# Fitting a minibinder to a fungal hydroxyacylglutathione hydrolase

The surface this binder covers is a cluster of loops, bearing histidines, aromatic rings and charged side chains, with helices on either side. It belongs to the target, a fungal hydroxyacylglutathione hydrolase. Every structure and binding effect here is computed, not measured.

Target: MKVIPIPVLEDNYSYILIDEKTKEAAVIDPVEPTKILNLISQTGAQLSSVTNSVFVTHHHWDHSGGNIELVAKKPGLAVYGADARIPEINYVCKDQEEFKLGSLEITPLHTPCHTKGHVCYYVVDPNTSERALFSGDTLFVGGVGKFFEGDARDMYRILFHIITKLPDDTWVYCGHEYTKNNLKFALSVDPGNETLRAKLAWCEDKPVTIPSTIGQEKLYNPFLRVNEQSMQQIVGKNDPVEVLHTLREMKNSFR

Starting binder: MTLFDRLNSPEFLALMKAKFEANGVEQLPANSEDSTAEEVRRQDEVFARQSPLLRELIAALKKQ

Here is the predicted structure of the unmutated complex.
């Protein structure tokens, strides 16, 4: 598979996902439809003719806000999601009910917390064995999304019963470029983590820090380490859900 | 002129802005990692009001 990250707005990512075998493509969270369509056109006329799907992670305007304009500019798009608040939705994803993009296997994973209708798109390329997760605002590099329509128990279930059950070599393509601030916070609560310190040093001078992998995230993302005794001692809580809640509150007040 | 070309025109962008202003619909700011639950809820309300206005403009343009 091929993934083209597209920086949009101040710190958002849209993506073009291409099945290299069939050349079929989808766009993910296309908030700037003119920019995305111009890039597709400049890449080649063939890519424009085979881009027929939109994967929407959630309804927030900085992800779905281009949908009405996109569908008007390019009729016939299949607009996938799991929230009625997503404009132009015409394919309602059922949890774990697989669908196809060409030869790519797409599994929508319902991840209600950041929003009630949040979906992560898990992609498997059966031809290359590559795996990708389009995680929207649920999982970031070095962090997680705010719990606008959920709580720490919801996020704990998502992280430990869904996301970390995926293979460690799964690429993480998230919705925002928050890595530097996420890792600064992570270092403030986990200063002895050498892998974390190296990751922050690596990203300090980079405008684009995606993708990571699930295996990498387990090493430095403090929200994925709430079951570890060391993190529980730092936070002063024994219940991993309370640790996760406390870490979220600490991050919300972090400069 | 195609619908695609008309939707990208400065004339359409001006009509869209004017329609939002006439209906008291504010411009949406970019989200940030510092956005509060209150700010996000307000953005959802504004976005929900913009959507039907934008559809009306597109429908009117299609009838030309």
């Amino acid at each position: 598979m091929k993934v083209i990250p597209i920086p949009v707005l101040e710190d958002n990512y849209s993506y073009i996902l291409i099945d290299e075998k069939t050349k079929e493509a989808a766009v993910i969270d296309p908030v700037e439809p003119t920019k995305i369509l111009n890039l597709i056109s400049q890449t080649g006329a063939q890519l424009s003719s085979v881009t027929n799907s939109v994967f929407v992670t959630h309804h927030h305007w900085d992800h779905s806000g281009g949908n009405i304009e996109l569908v008007a500019k390019k009729p016939g798009l299949a607009v996938y999601g799991a929230d009625a608040r997503i404009p132009e939705i015409n394919y309602v994803c059922k949890d774990q009910e697989e669908f196809k993009l060409g030869s790519l296997e797409i599994t929508p994973l319902h991840t209600p917390c950041h929003t009630k209708g949040h979906v992560c798109y898990y992609v498997v390329d059966p031809n290359t064995s590559e795996r990708a997760l389009f995680s929207g605002d649920t999982l970031f590099v070095g962090g997680v999304g705010k719990f606008f329509e959920g709580d720490a128990r919801d996020m704990y279930r998502i992280l430990f019963h869904i996301i970390t059950k995926l293979p460690d070599d799964t690429w993480v393509y998230c919705g925002h470029e928050y890595t530097k601030n996420n890792l600064k916070f992570a270092l403030s609560v986990d200063p002895g983590n050498e892998t974390l310190r190296a990751k922050l040093a690596w990203c300090e001078d980079k405008p684009v820090t995606i993708p990571s992998t699930i295996g990498q995230e387990k090493l430095y993302n403090p929200f994925l380490r709430v079951n570890e005794q060391s993190m529980q001692q730092i936070v002063g809580k024994n219940d991993p859900v309370e640790v996760l809640h406390t870490l979220r509150e600490m991050k919300n007040s972090f400069r | 002129m195609t619908l695609f070309d008309r939707l990208n025109s400065p004339e359409f962008l001006a009509l869209m802005k004017a329609k939002f202003e006439a209906n008291g619909v504010e411009q949406l700011p970019a989200n940030s990692e510092d956005s509060t639950a209150e700010e996000v809820r307000r953005q959802d309300e504004v976005f929900a009001r913009q959507s039907p206005l934008l559809r009306e403009l597109i429908a009117a343009l299609k009838k030309q």

The 64-residue binder has three helices, with a long loop between the second and third. Each step mutates the working design, meaning the best so far, and is compared with it.

## Around the target's W61

Q: Is S32→F predicted to be favourable or unfavourable for binding?

A: Neither; it looks neutral. In the binder's loop, S32 only grazes the target's Y178, whereas phenylalanine lies against H60, W61 and D62. However, the binder's N31 loses its hold on D62, and its E33 stops packing against N181. Gains and losses may cancel, and S32 stays.

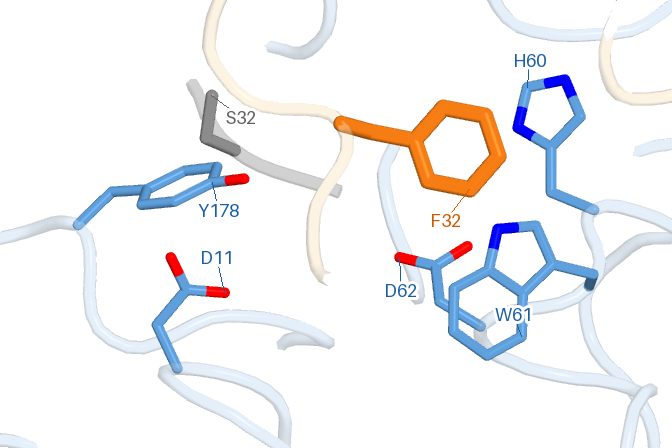
S32→F near the target's H60, W61, D62 and Y178, with the old side chain gray, the new one orange and target residues blue. Dashes in these pictures mark polar contacts in a single prediction; the text counts only contacts that most of the models share.

Q: Does N31→W hurt predicted binding?

A: No, it helps. This loop asparagine touches and hydrogen-bonds to the target's D62, while tryptophan spreads across H60, W61 and D62. The binder's Q43 also gains a hydrogen bond to W61, although its E33 loses bonds to Y178 and N181. Broad ring packing probably outweighs the lost polar contacts. W31 joins the working design.

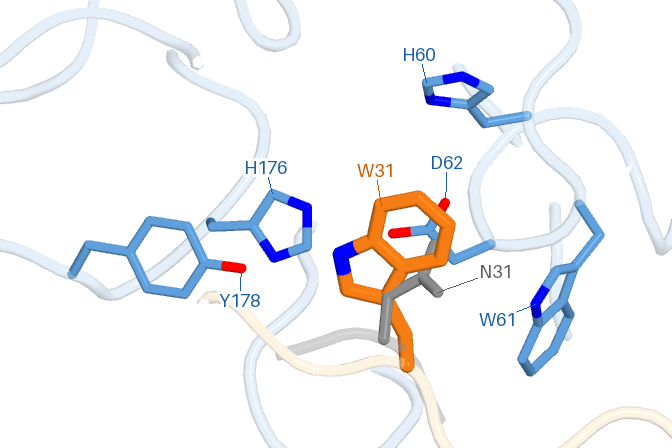
N31→W beside the target's H60, W61, D62, H176 and Y178.

Q: Is K17→R/W31→N likely to be harmful to binding?

A: Yes, the prediction worsens. Position 17, in the binder's second helix, makes no lasting contact as either residue. Asparagine at 31 recovers its bond to the target's D62 but gives up H60 and W61, and the binder's Q43 loses its bond to W61. Since this reverses the previous gain, losing tryptophan is the likely cause. Neither mutation is kept.

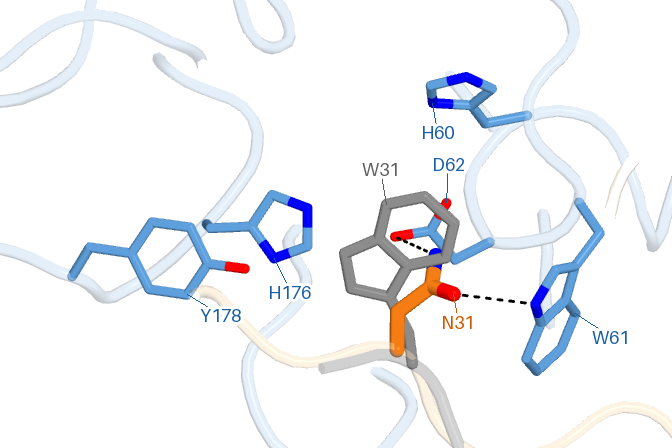
W31→N beside the target's H60, W61, D62, H176 and Y178.

Q: Is the Q43→R variant a weaker or stronger partner for the target?

A: Weaker, by prediction. From the binder's third helix, Q43 hydrogen-bonds to the target's W61, while arginine finds no steady partner. The binder's E33 regains its bond to N181, evidently without compensating. A long, charged side chain may suit this spot poorly, and Q43 stays.

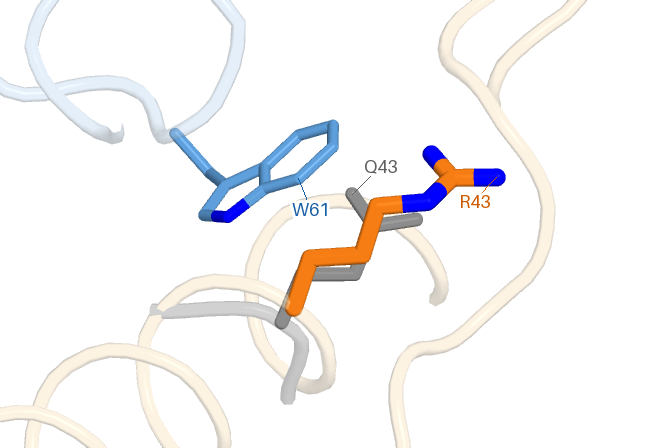
Q43→R near the target's W61.

## The centre and flanks of the site

Q: Is E33→M/F47→H/I58→M expected to be favourable or unfavourable for binding?

A: Strongly unfavourable, with no reliable placement of the binder. In the working design, loop residue E33 rests on the target's Y178 and forms a salt bridge with K251. In the third helix, F47 packs against the target's W61, G65 and P87, and I58 against A72. Methionine cannot form that salt bridge, and histidine is smaller and more polar than phenylalanine, but no single mutation can be blamed. All are discarded.

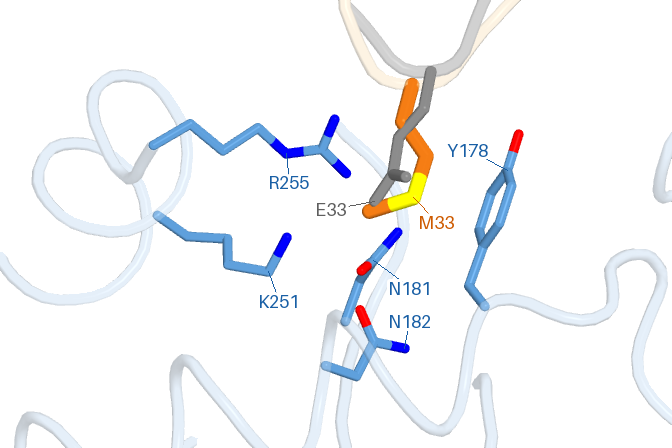
E33→M with the target's Y178, N181, N182, K251 and R255.

Q: Does N8→E/F47→E hurt modelled binding?

A: Yes, badly. In the first helix, glutamate at 8 preserves asparagine's hydrogen bond to the target's T34 and turns the one to K73 into a salt bridge, though it sits near the like-charged E69. Glutamate at 47 still touches W61 but loses G65 and P87. Putting a charge on this largely nonpolar patch seems the likelier problem, although the pair is not separated. Neither is kept.

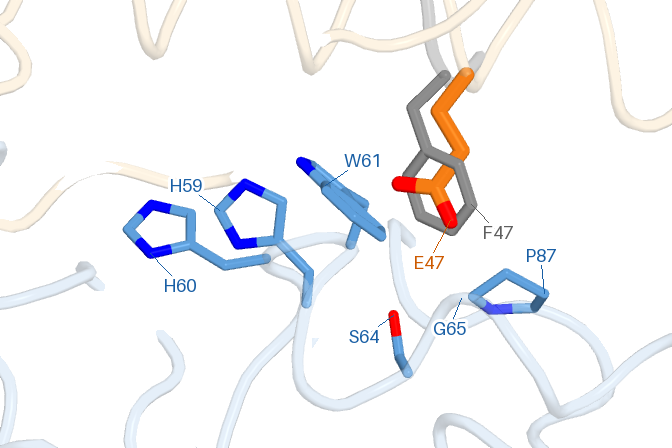
F47→E among the target's H59, H60, W61, S64, G65 and P87.

Q: Is P29→F likely to be harmful to binding?

A: Yes, likely harmful. The loop proline now makes only glancing contact with the target's W61. Phenylalanine makes a backbone hydrogen bond to it, but its ring finds nothing to pack against. These contacts do not explain the decline; perhaps proline's rigidity helps shape the loop. P29 stays.

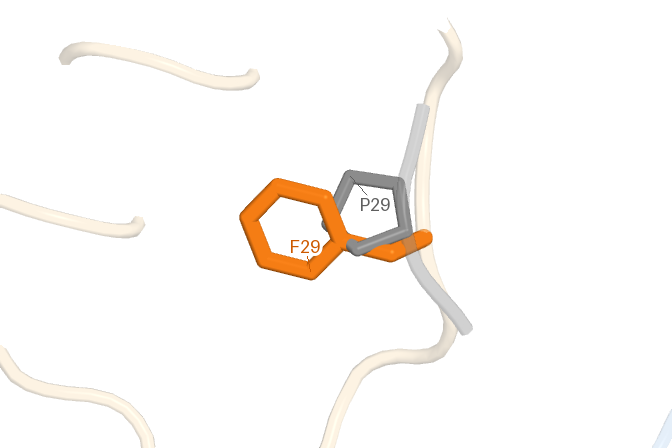
P29→F, with no target residue near enough to draw.

Q: Is the F4→E/L13→R variant a weaker or stronger partner?

A: Stronger, the prediction suggests. In the first helix, glutamate at 4 maintains phenylalanine's packing against the target's K73 and adds a salt bridge to K74. In the second, L13 has no steady contact, whereas arginine pairs with the target's E69. Matching charges on this helix plausibly helps, though the credit cannot be divided. Both mutations carry forward.

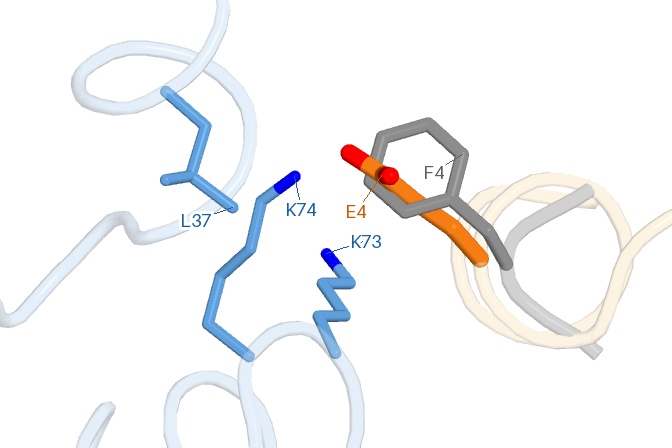
F4→E near the target's L37, K73 and K74.

## The binder's loop and neighbouring helices

Q: Is P29→A/A30→R/Q43→N predicted to be favourable or unfavourable?

A: Unfavourable. Alanine at 29, like proline, hardly reaches the target's W61. Next along the loop, arginine at 30 replaces a faint W61 contact with a salt bridge to the target's E10. Asparagine at 43 touches W61 without glutamine's hydrogen bond. A looser loop or the missing bond could be responsible, and none of the three is kept.

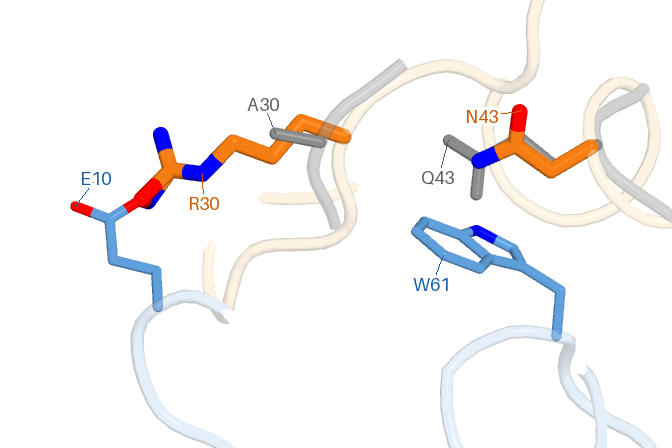
A30→R and Q43→N with the target's E10 and W61.

Q: Does F12→L/L28→F/F47→K hurt computed binding?

A: Yes, severely, and the complex can no longer be modelled with confidence. Beforehand, F12 in the second helix just brushes the target's E69, loop residue L28 lies against W61, and F47 covers W61, G65 and P87. Lysine would bring charge to that nonpolar patch. Every replacement of F47 so far accompanies a large loss, but always alongside other mutations. The working design stands.

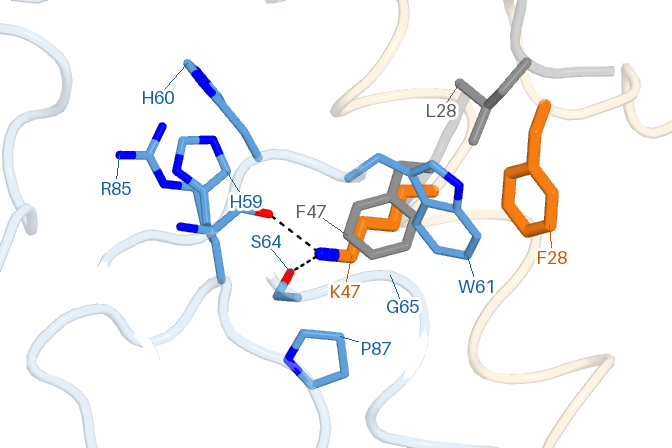
F47→K and L28→F with the target's H59, H60, W61, S64, G65, R85 and P87.

Q: Is L3→F/N8→D/S51→N likely to be harmful to binding?

A: No, likely beneficial. In the first helix, phenylalanine at 3 packs against the target's A72, which leucine scarcely reaches. Aspartate at 8 retains the T34 contacts and turns the K73 hydrogen bond into a salt bridge, despite nearby E69. In the third helix, asparagine at 51 settles against the target's I68, which serine only skims. Fuller packing and charge pairing may both contribute, and all three mutations carry forward.

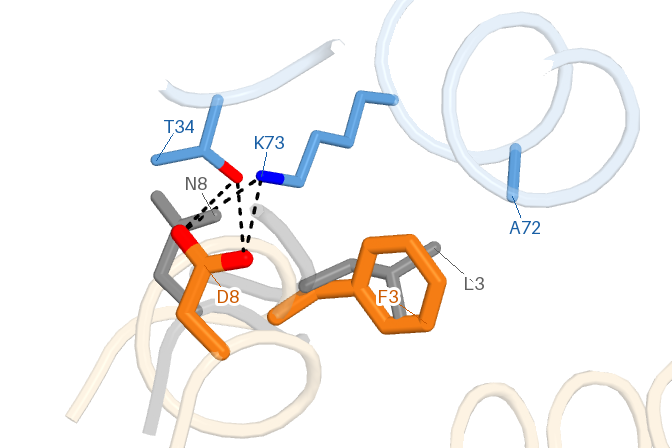
N8→D and L3→F beside the target's T34, A72 and K73.

Q: Is the A30→R variant, on its own, a weaker or stronger partner?

A: Apparently neither, in the prediction. Arginine again trades alanine's slight contact with the target's W61 for a salt bridge to E10. Water competes for exposed charges, which may explain why the pair earns so little. A30 stays.

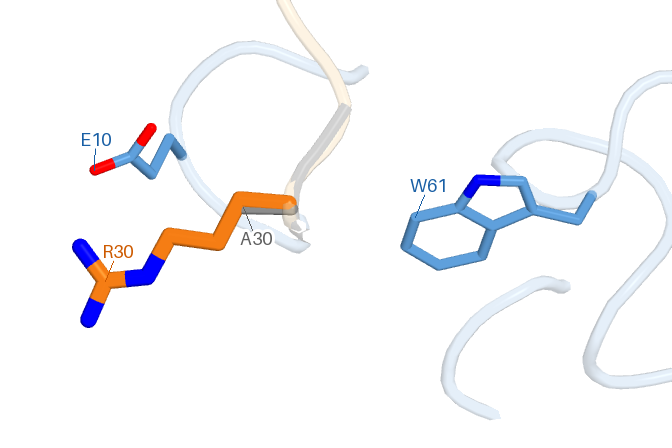
A30→R near the target's E10 and W61.

## Along the binder's third helix

Q: Is D44→N expected to be favourable or unfavourable for binding?

A: Strongly unfavourable, leaving no dependable bound arrangement. D44 packs against and hydrogen-bonds to the target's H59, close to the like-charged E149. Asparagine has nearly the same shape and would remove that repulsion, so the loss suggests that the carboxylate itself matters, perhaps as a stronger hydrogen-bond acceptor. D44 stays.

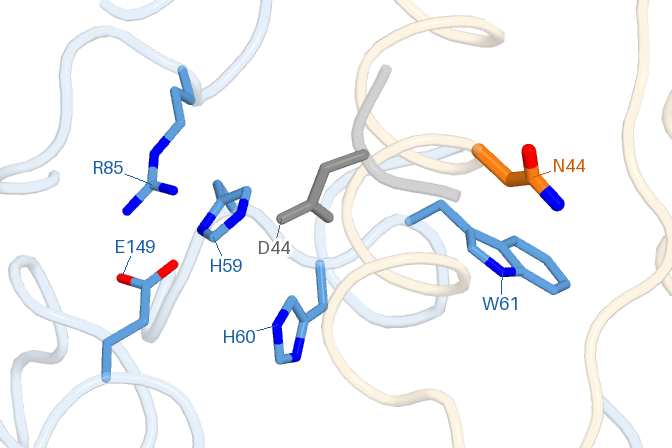
D44→N, overlaid on the earlier design's pose, with the target's H59, H60, W61, R85 and E149.

Q: Does R55→V hurt predicted binding?

A: Yes, greatly, and the binder's position becomes uncertain. R55 lies against the target's I68 and forms a salt bridge with E88. Valine lacks both the reach and the charge, and is less suited to a helix, any of which could matter. R55 stays.

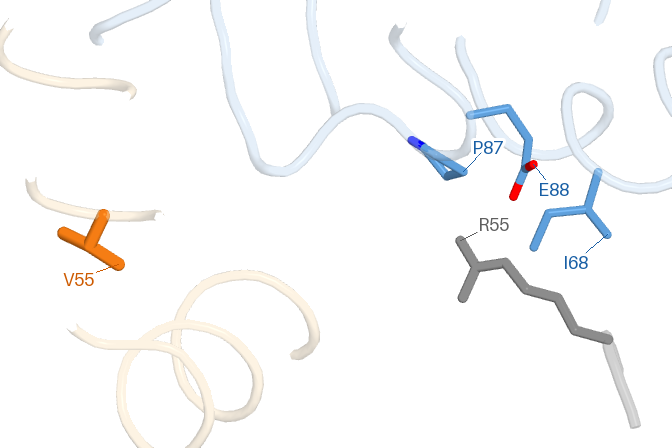
R55→V, overlaid on the earlier design's pose, with the target's I68, P87 and E88.

Q: Is K17→R/Q43→N/A60→E likely to be harmful to binding?

A: No, likely neutral. Binder positions 17 and 60 have no steady target contact before or after. Asparagine at 43 loses the hydrogen bond to the target's W61, so that bond seems dispensable, unless the other mutations compensate. The working design is unchanged.

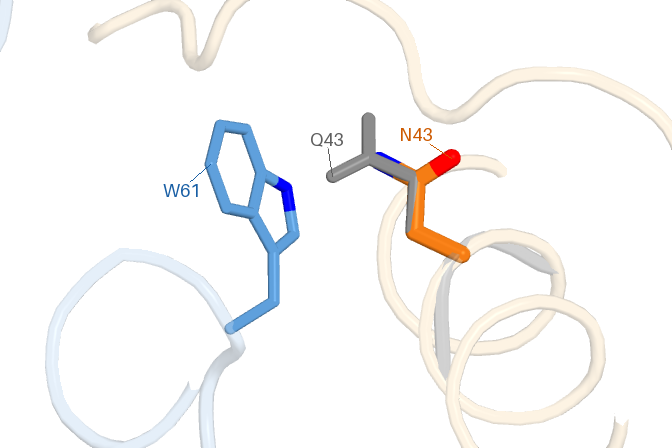
Q43→N near the target's W61.

## The whole interface

The best design carries L3→F/F4→E/N8→D/L13→R/N31→W/S51→N. It has a confidently modelled interface and is predicted to bind far better than the starting design.

Final binder: MTFEDRLDSPEFRALMKAKFEANGVEQLPAWSEDSTAEEVRRQDEVFARQNPLLRELIAALKKQ

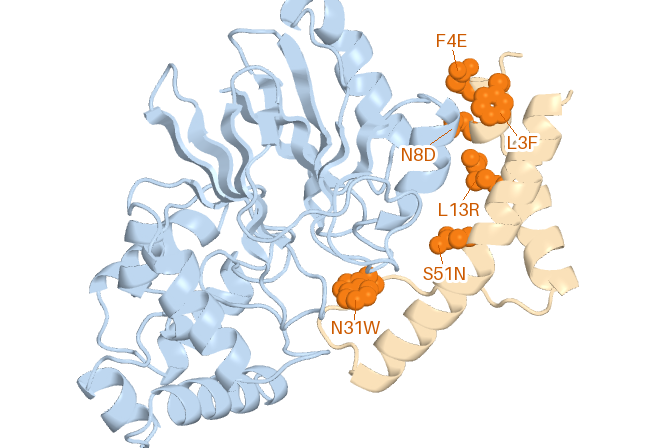
The final complex, with the target pale blue, the binder pale orange and the mutated side chains as orange spheres.

The predictions favour tryptophan at binder position 31, across the target's H60, W61 and D62, aspartate at 44 against H59, and arginine at 55 spanning I68 and E88. Single mutations support each choice. Combined mutations suggest keeping phenylalanine at 47 over W61, G65 and P87 and, more tentatively, glutamate at 33 facing K251.

Along the target's helix bearing I68, A72 and K73, the models favour close packing from the binder's F3, N51, L54 and I58, with acidic side chains at 4 and 8 near K73. The salt bridges from the binder's E4 to K74 and R13 to E69 do not persist in the final model, so they are less certain guides.

The predictions argue against neutralising the binder's D44, shortening R55, putting charge at 47, placing arginine at 43 or replacing P29. A new contact alone, as with F32 or R30, need not improve predicted binding.